The target was the light-independent protochlorophyllide reductase subunit B-like C-terminal domain-containing protein from Alicyclobacillaceae.

Target sequence: MNYTDQSKQLLDELLSPIPFFARPMAKKMIEKQIFAEAQQAGHETVTEEDVLRGYIIAGAKKEADRDRIKKFLTEKGYDLSKYEDLLA

Starting binder sequence: PQPVIDLVRSLVEDGDYQDVARALIAYFRYAKRFARRHGFGTLERESASALAELQALTAAGRLSKAVMRRFFRRFRREYLFVYRARARIRAAQ

The predicted pose of the binder on its target:
């Protein structure tokens, strides 16, 4: 499954705070969820929304992680109103 | 350092053992070299031991949840020290 330039750039940005030793395994875990989101939405290529949804789902398994992800994405300028069900 | 620790914990609990072992091997290799470069003798010895042990278990096909948790605990203890040591070194530059 292919990324657009915009969605690939977004994934790289989301991975950038992760130390090098953990980044390949974090990317694999996050991509598994990203591809599931794209497939469920019927997308032929991965969109930025697929990337954001996959990142949040993979990373927000605990309440403390949700607060950290909210802060991180808000600092990056993303509107989280449509992801409230994933971040609650 | 807690977000990195939480990420590695989640992979230990839910991830593929080979992927987790690969990540921990990369960490222990880095920690050994970092410790040697900066003269942290205890960290160097502990990281070298963890690296060798985990590589041997991986090659023998003896990865299990218990093994991954054991090496996660060794990672967690070291990573806090490594994180703080890196911050001090950066502040001195």
């Amino acid at each position: 499954m292919n990324y657009t330039d915009q969605s690939k750039q977004l994934l790289d940005e989301l991975l950038s705070p992760i130390p090098f030793f953990a980044r390949p395994m974090a990317k694999k875990m996050i991509e598994k969820q990203i591809f599931a989101e794209a497939q469920q939405a019927g997308h032929e290529t991965v969109t930025e929304e697929d990337v954001l949804r996959g990142y949040i789902i993979a990373g927000a398994k605990k309440e403390a992680d949700r607060d950290r992800i909210k802060k991180f994405l808000t600092e990056k300028g993303y509107d989280l109103s449509k992801y409230e069900d994933l971040l609650a | 350092p807690q977000p990195v620790i939480d990420l590695v914990r989640s992979l230990v609990e839910d991830g593929d053992y080979q992927d987790v072992a690969r990540a921990l091997i990369a960490y222990f290799r880095y920690a050994k070299r970092f410790a040697r470069r900066h003269g942290f003798g205890t960290l160097e010895r502990e990281s070298a031991s963890a690296l060798a042990e985990l590589q041997a278990l991986t090659a023998a096909g003896r990865l299990s949840k218990a093994v991954m948790r054991r090496f996660f605990r060794r990672f967690r203890r070291e990573y806090l020290f490594v994180y703080r040591a890196r911050a001090r070194i950066r502040a001195a530059q």

All structures and binding outcomes described here were computed rather than measured.

## Round 1: Y30L and F75I

Y30L with F75I was flagged as probably binding far more loosely than the starting design, which remained the running best. Binder Y30 had rested against target F20, and binder F75 against target F21. The variant could not be placed reliably on the target. Smaller aliphatic side chains may have covered these target rings poorly, although neither replacement was tested alone.

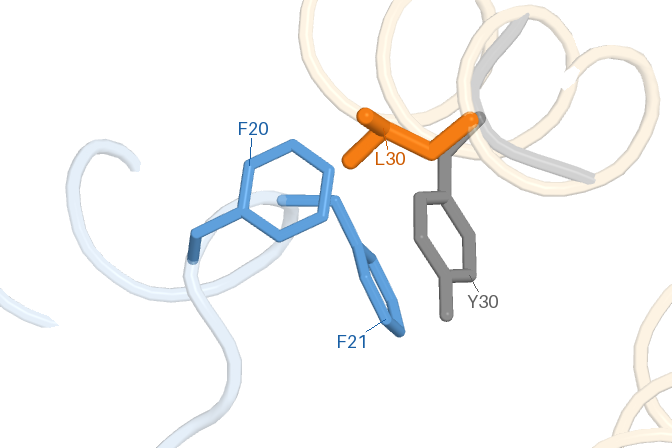
Y30L near target F20 and F21, with the variant laid onto the earlier pose (old side chain gray, new side chain orange, target residues blue). Only one of the repeated predictions is pictured each time, with dashes for its possible hydrogen bonds; the text goes by what most predictions agree on, which may be fewer bonds.

## Round 2: P3E and D16E

Following P3E and D16E, the complex was predicted to be more stable, and both replacements were carried forward. Binder E3 lay against target R68, as the proline had, while binder loop position 16 made no steady target contact before or after. Glutamate could complement the arginine's charge, but the contacts did not explain the gain.

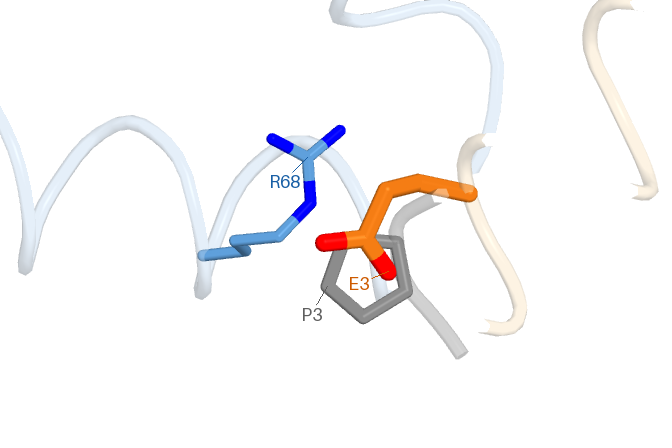
P3E beside target R68.

## Round 3: D6I and L7F

D6I and L7F were expected to render the binder less potent at binding than the running best, and were not kept. Binder L7 had contacted target M25, A26 and M29, whereas F7 met I18, A22 and A26. Binder position 6 went from grazing target K62 to grazing D65. New contacts of binder L11 with target M29 and binder D19 with target M25 did not make up the difference. The ring may have fitted beside the methionines less well than leucine, though D6I could also have contributed.

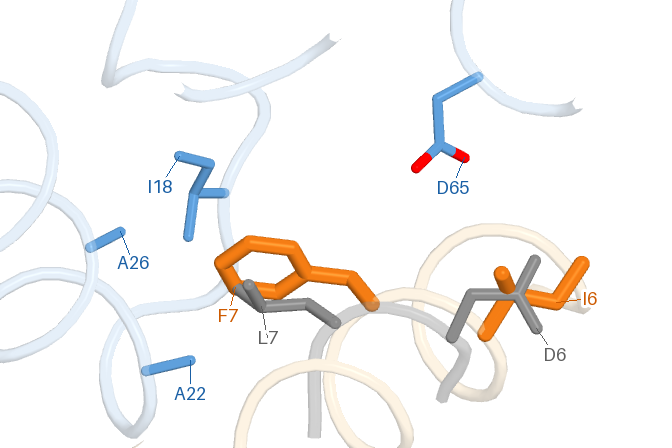
L7F and D6I with target I18, A22, A26 and D65, the old binder laid onto the new pose.

## Round 4: E3Q and Y79L

According to the structural model, E3Q with Y79L greatly decreased binding, so the running best stood. Binder position 3 still touched target R68, and position 79 still touched target F21. The unchanged partners left the cause open: losing a negative charge near the arginine or an aromatic ring near the phenylalanine could each have mattered.

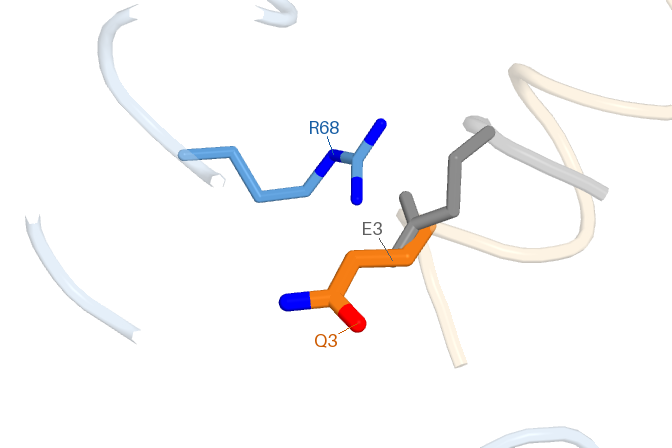
E3Q beside target R68.

## Round 5: D19L and Y79M

D19L with Y79M was predicted to bind more loosely than the running best and was set aside. Binder L19 lay against target P24, M25 and K28 but could not preserve the aspartate's salt bridge to K28. Binder M79 only brushed target F21, and binder A26 lost contact with that ring. Elsewhere, binder V4 reached target A22, binder V8 reached target M25, and binder E16 paired with target K28. These additions apparently did not offset thinner packing around F21, the lost D19 bridge, or both.

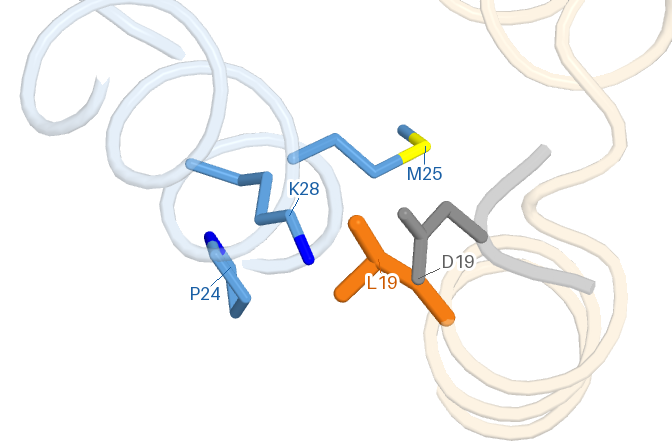
D19L with target P24, M25 and K28.

## Round 6: L7W and A23D

Following L7W and A23D, the modelled complex was far less stable, and neither was retained. Binder L7 had sat against target M25, A26 and M29, with binder A23 also touching M25. No dependable binding arrangement emerged. Tryptophan may have been too bulky, and aspartate would have brought a charge against a nonpolar methionine.

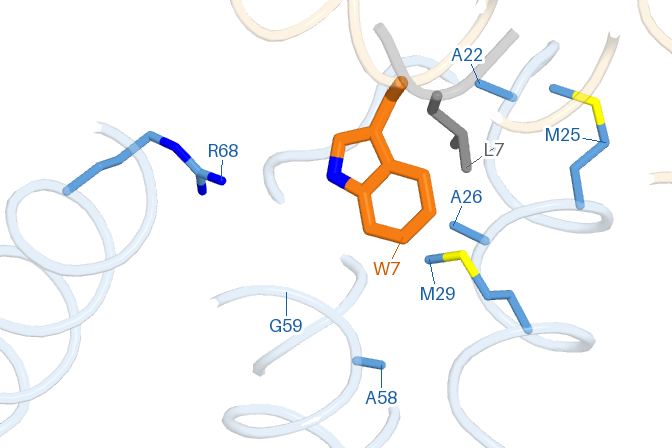
L7W laid onto the earlier pose, among target residues including A22, M25, A26 and M29.

## Round 7: D19K and A26S

D19K and A26S were predicted to make binding much less potent, leaving the running best unchanged. Binder D19 had formed a salt bridge with target K28, and binder A26 had touched target F21. The variant's placement was uncertain, but lysine would be expected to repel K28, and serine would add a polar group beside the ring.

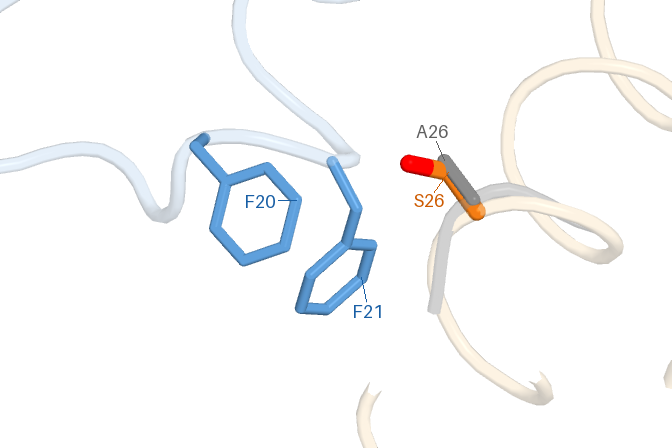
Binder A26S near target F20 and F21.

## Round 8: V20Y and A23F

In the model, V20Y with A23F sharply decreased binding, and the pair was dropped. Both positions lay on binder helix 2 near target M25, which V20 had skimmed and A23 had contacted more fully. The variant had no reliable pose, possibly because the large rings crowded a place where the helix approached the target closely.

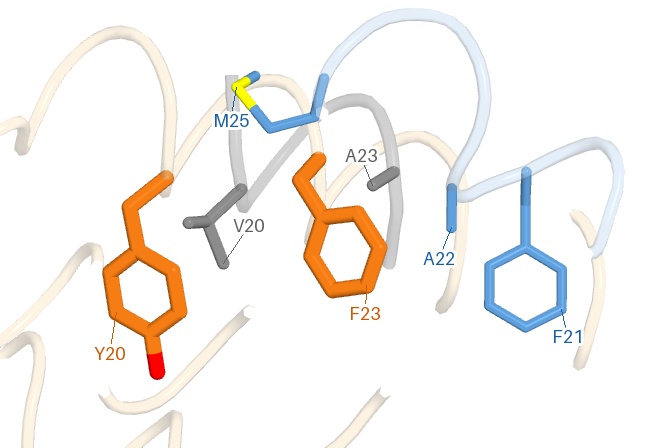
A23F and V20Y with target F21, A22 and M25.

## Round 9: E3P and Y27F

E3P with Y27F was flagged as probably tighter than the running best and took its place. The restored binder P3 stayed against target R68, and binder F27 kept the tyrosine's contact with target F21. Removing the hydroxyl while keeping the ring may have suited this nonpolar site, although this round did not separate the replacements.

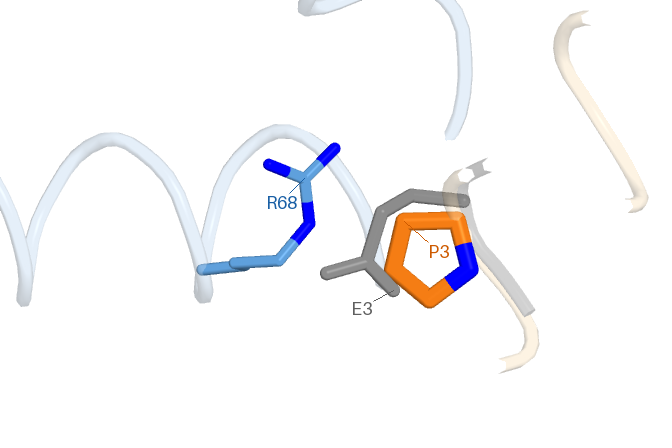
E3P beside target R68.

## Round 10: F27K and Y79M

After F27K and Y79M, the complex was computed to be far less stable, and the running best was retained. Both original binder rings had rested on target F21, and the variant could not be positioned with confidence. A charged lysine and a flexible methionine were presumably poor substitutes in this aromatic cluster.

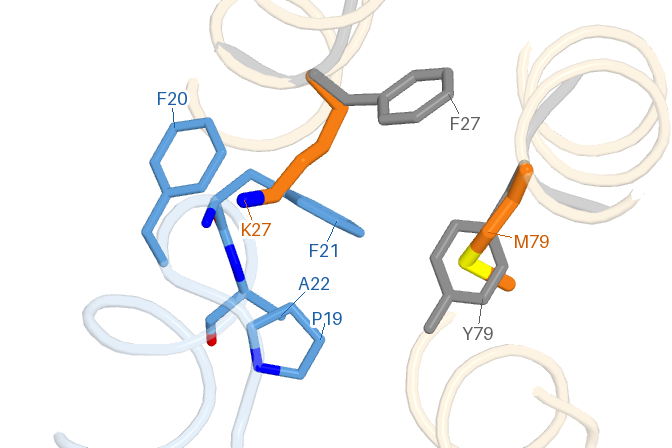
Y79M and F27K laid onto the earlier pose, with target P19, F20, F21 and A22.

## Round 11: F27V and Y30F

F27V and Y30F were expected to leave the binder far less potent at binding, and were not adopted. Binder F27 had contacted target F21, and binder Y30 target F20; the new contacts could not be established. Valine may have been too short to reach F21, but a role for the Y30 hydroxyl could not be excluded.

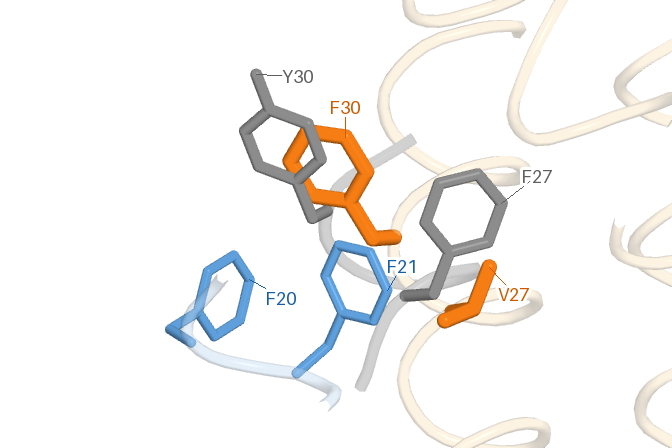
F27V and Y30F with target F20 and F21.

## Round 12: L7N and L11I

According to the model, L7N with L11I strongly reduced binding, so the running best held. On binder helix 1, L7 had covered target M25, A26 and M29, and L11 had met M25. No trustworthy pose was obtained. Polar asparagine probably matched this hydrophobic patch poorly, and β-branched isoleucine may also have altered the fit.

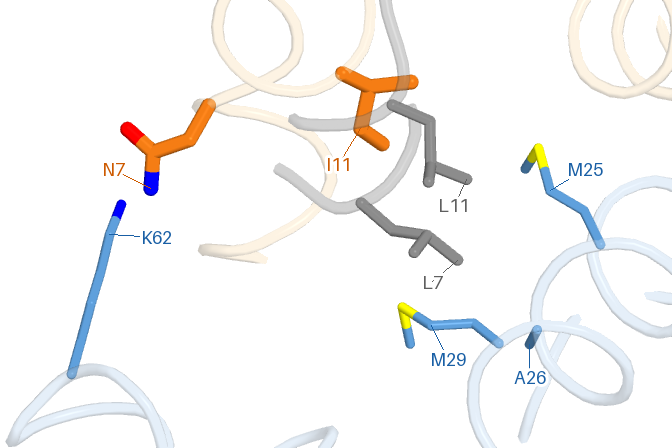
L7N and L11I laid onto the earlier pose, with target M25, A26, M29 and K62.

## Round 13: P3A and F27A

P3A with F27A was predicted to bind much more loosely than the running best and was discarded. Binder P3 had touched target R68, and binder F27 target F21, but the variant had no well-defined placement. As in rounds 10 and 11, removing the ring at position 27 accompanied a large loss, though always alongside another replacement.

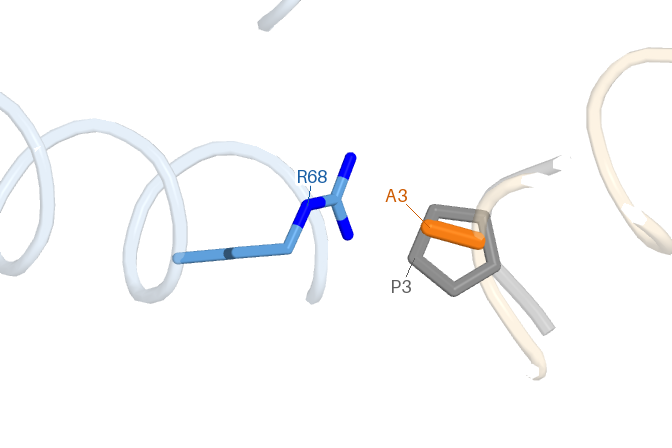
P3A beside target R68.

## Round 14: L11F

Following L11F, the predicted complex was more stable, and this variant became the running best. Binder L11 had contacted target M25, whereas F11 spanned both M25 and M29. Binder E16 also gained a salt bridge to target K28. The improvement belonged to this single replacement, plausibly because a broad aromatic face packs well against flexible, sulfur-containing methionine side chains.

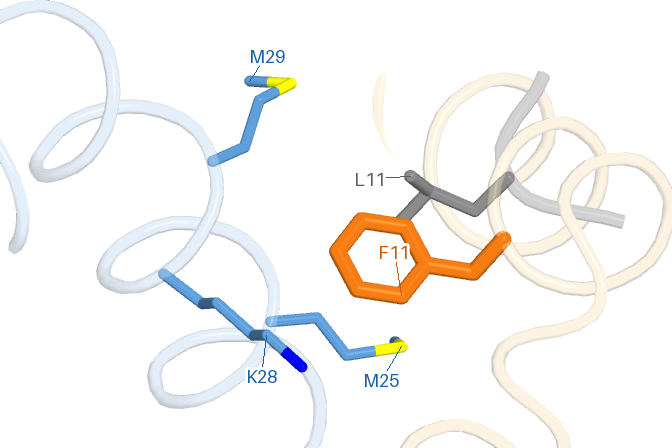
L11F with target M25, K28 and M29.

## Round 15: F11Y and Y30R

F11Y and Y30R were computed to make the binder less potent at binding than the running best, and were not carried forward. Binder Y11 stayed on target M25 and hydrogen-bonded to its backbone, but lost M29. Binder R30 still lay against target F20. Binder D19 gained contact with target M25, while binder D6 lost its salt bridge to target K62. The hydrogen bond may not have repaid the lost interactions, and removing the ring at position 30 could have added to the cost.

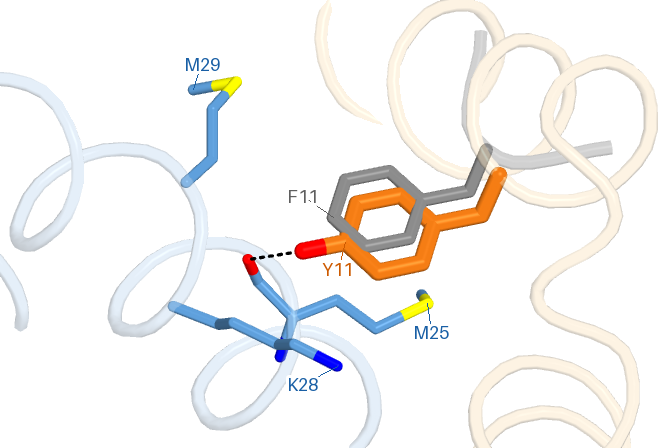
F11Y with target M25, K28 and M29.

## Round 16: P3E

According to the structural model, P3E left binding essentially unaffected, and proline was kept. Binder E3 replaced the proline's packing against target R68 with a salt bridge, whose benefit may have been offset by the cost of shedding water. This result hinted that D16E and Y27F had supplied the gains in rounds 2 and 9, although the sequence backgrounds differed.

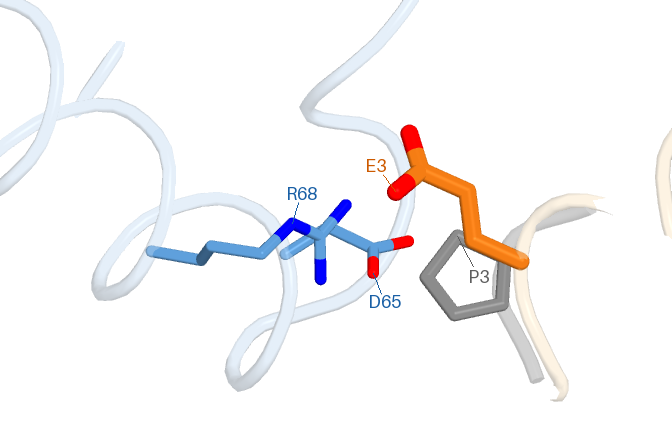
P3E with target D65 and R68.

## Overall best design

The best design came from round 14. It carried L11F, D16E and Y27F, had a confidently modelled interface, and was predicted to bind far better than the start.

Final binder sequence: PQPVIDLVRSFVEDGEYQDVARALIAFFRYAKRFARRHGFGTLERESASALAELQALTAAGRLSKAVMRRFFRRFRREYLFVYRARARIRAAQ

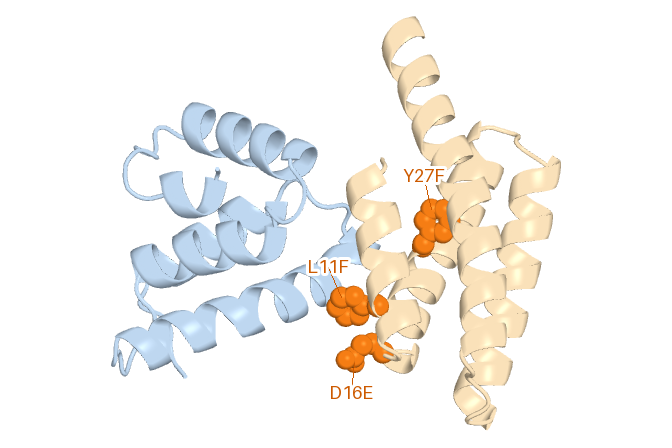
The whole final complex, with the target pale blue, the binder pale orange and side chains differing from the start as orange spheres.

The predictions favored a binder that enclosed target F21 with aromatic F27, F75 and Y79 and small nonpolar V4 and A26, while placing Y30 against target F20. At target M25 and M29, they favored leucine at binder position 7 and phenylalanine at 11, with a small alanine at 23 beside M25. Acidic side chains complemented the target's lysines, with binder D6 pairing with K62 and binder E16 and D19 with K28. Binder position 3 accepted either proline or glutamate against target R68.

The predictions disfavored removing the rings that met target F20 and F21, putting polar or charged groups on the hydrophobic patches, adding bulk at binder positions 7, 20 and 23, and giving up the acid at binder position 19. These cautions came from paired replacements, so the share of each individual position remained uncertain.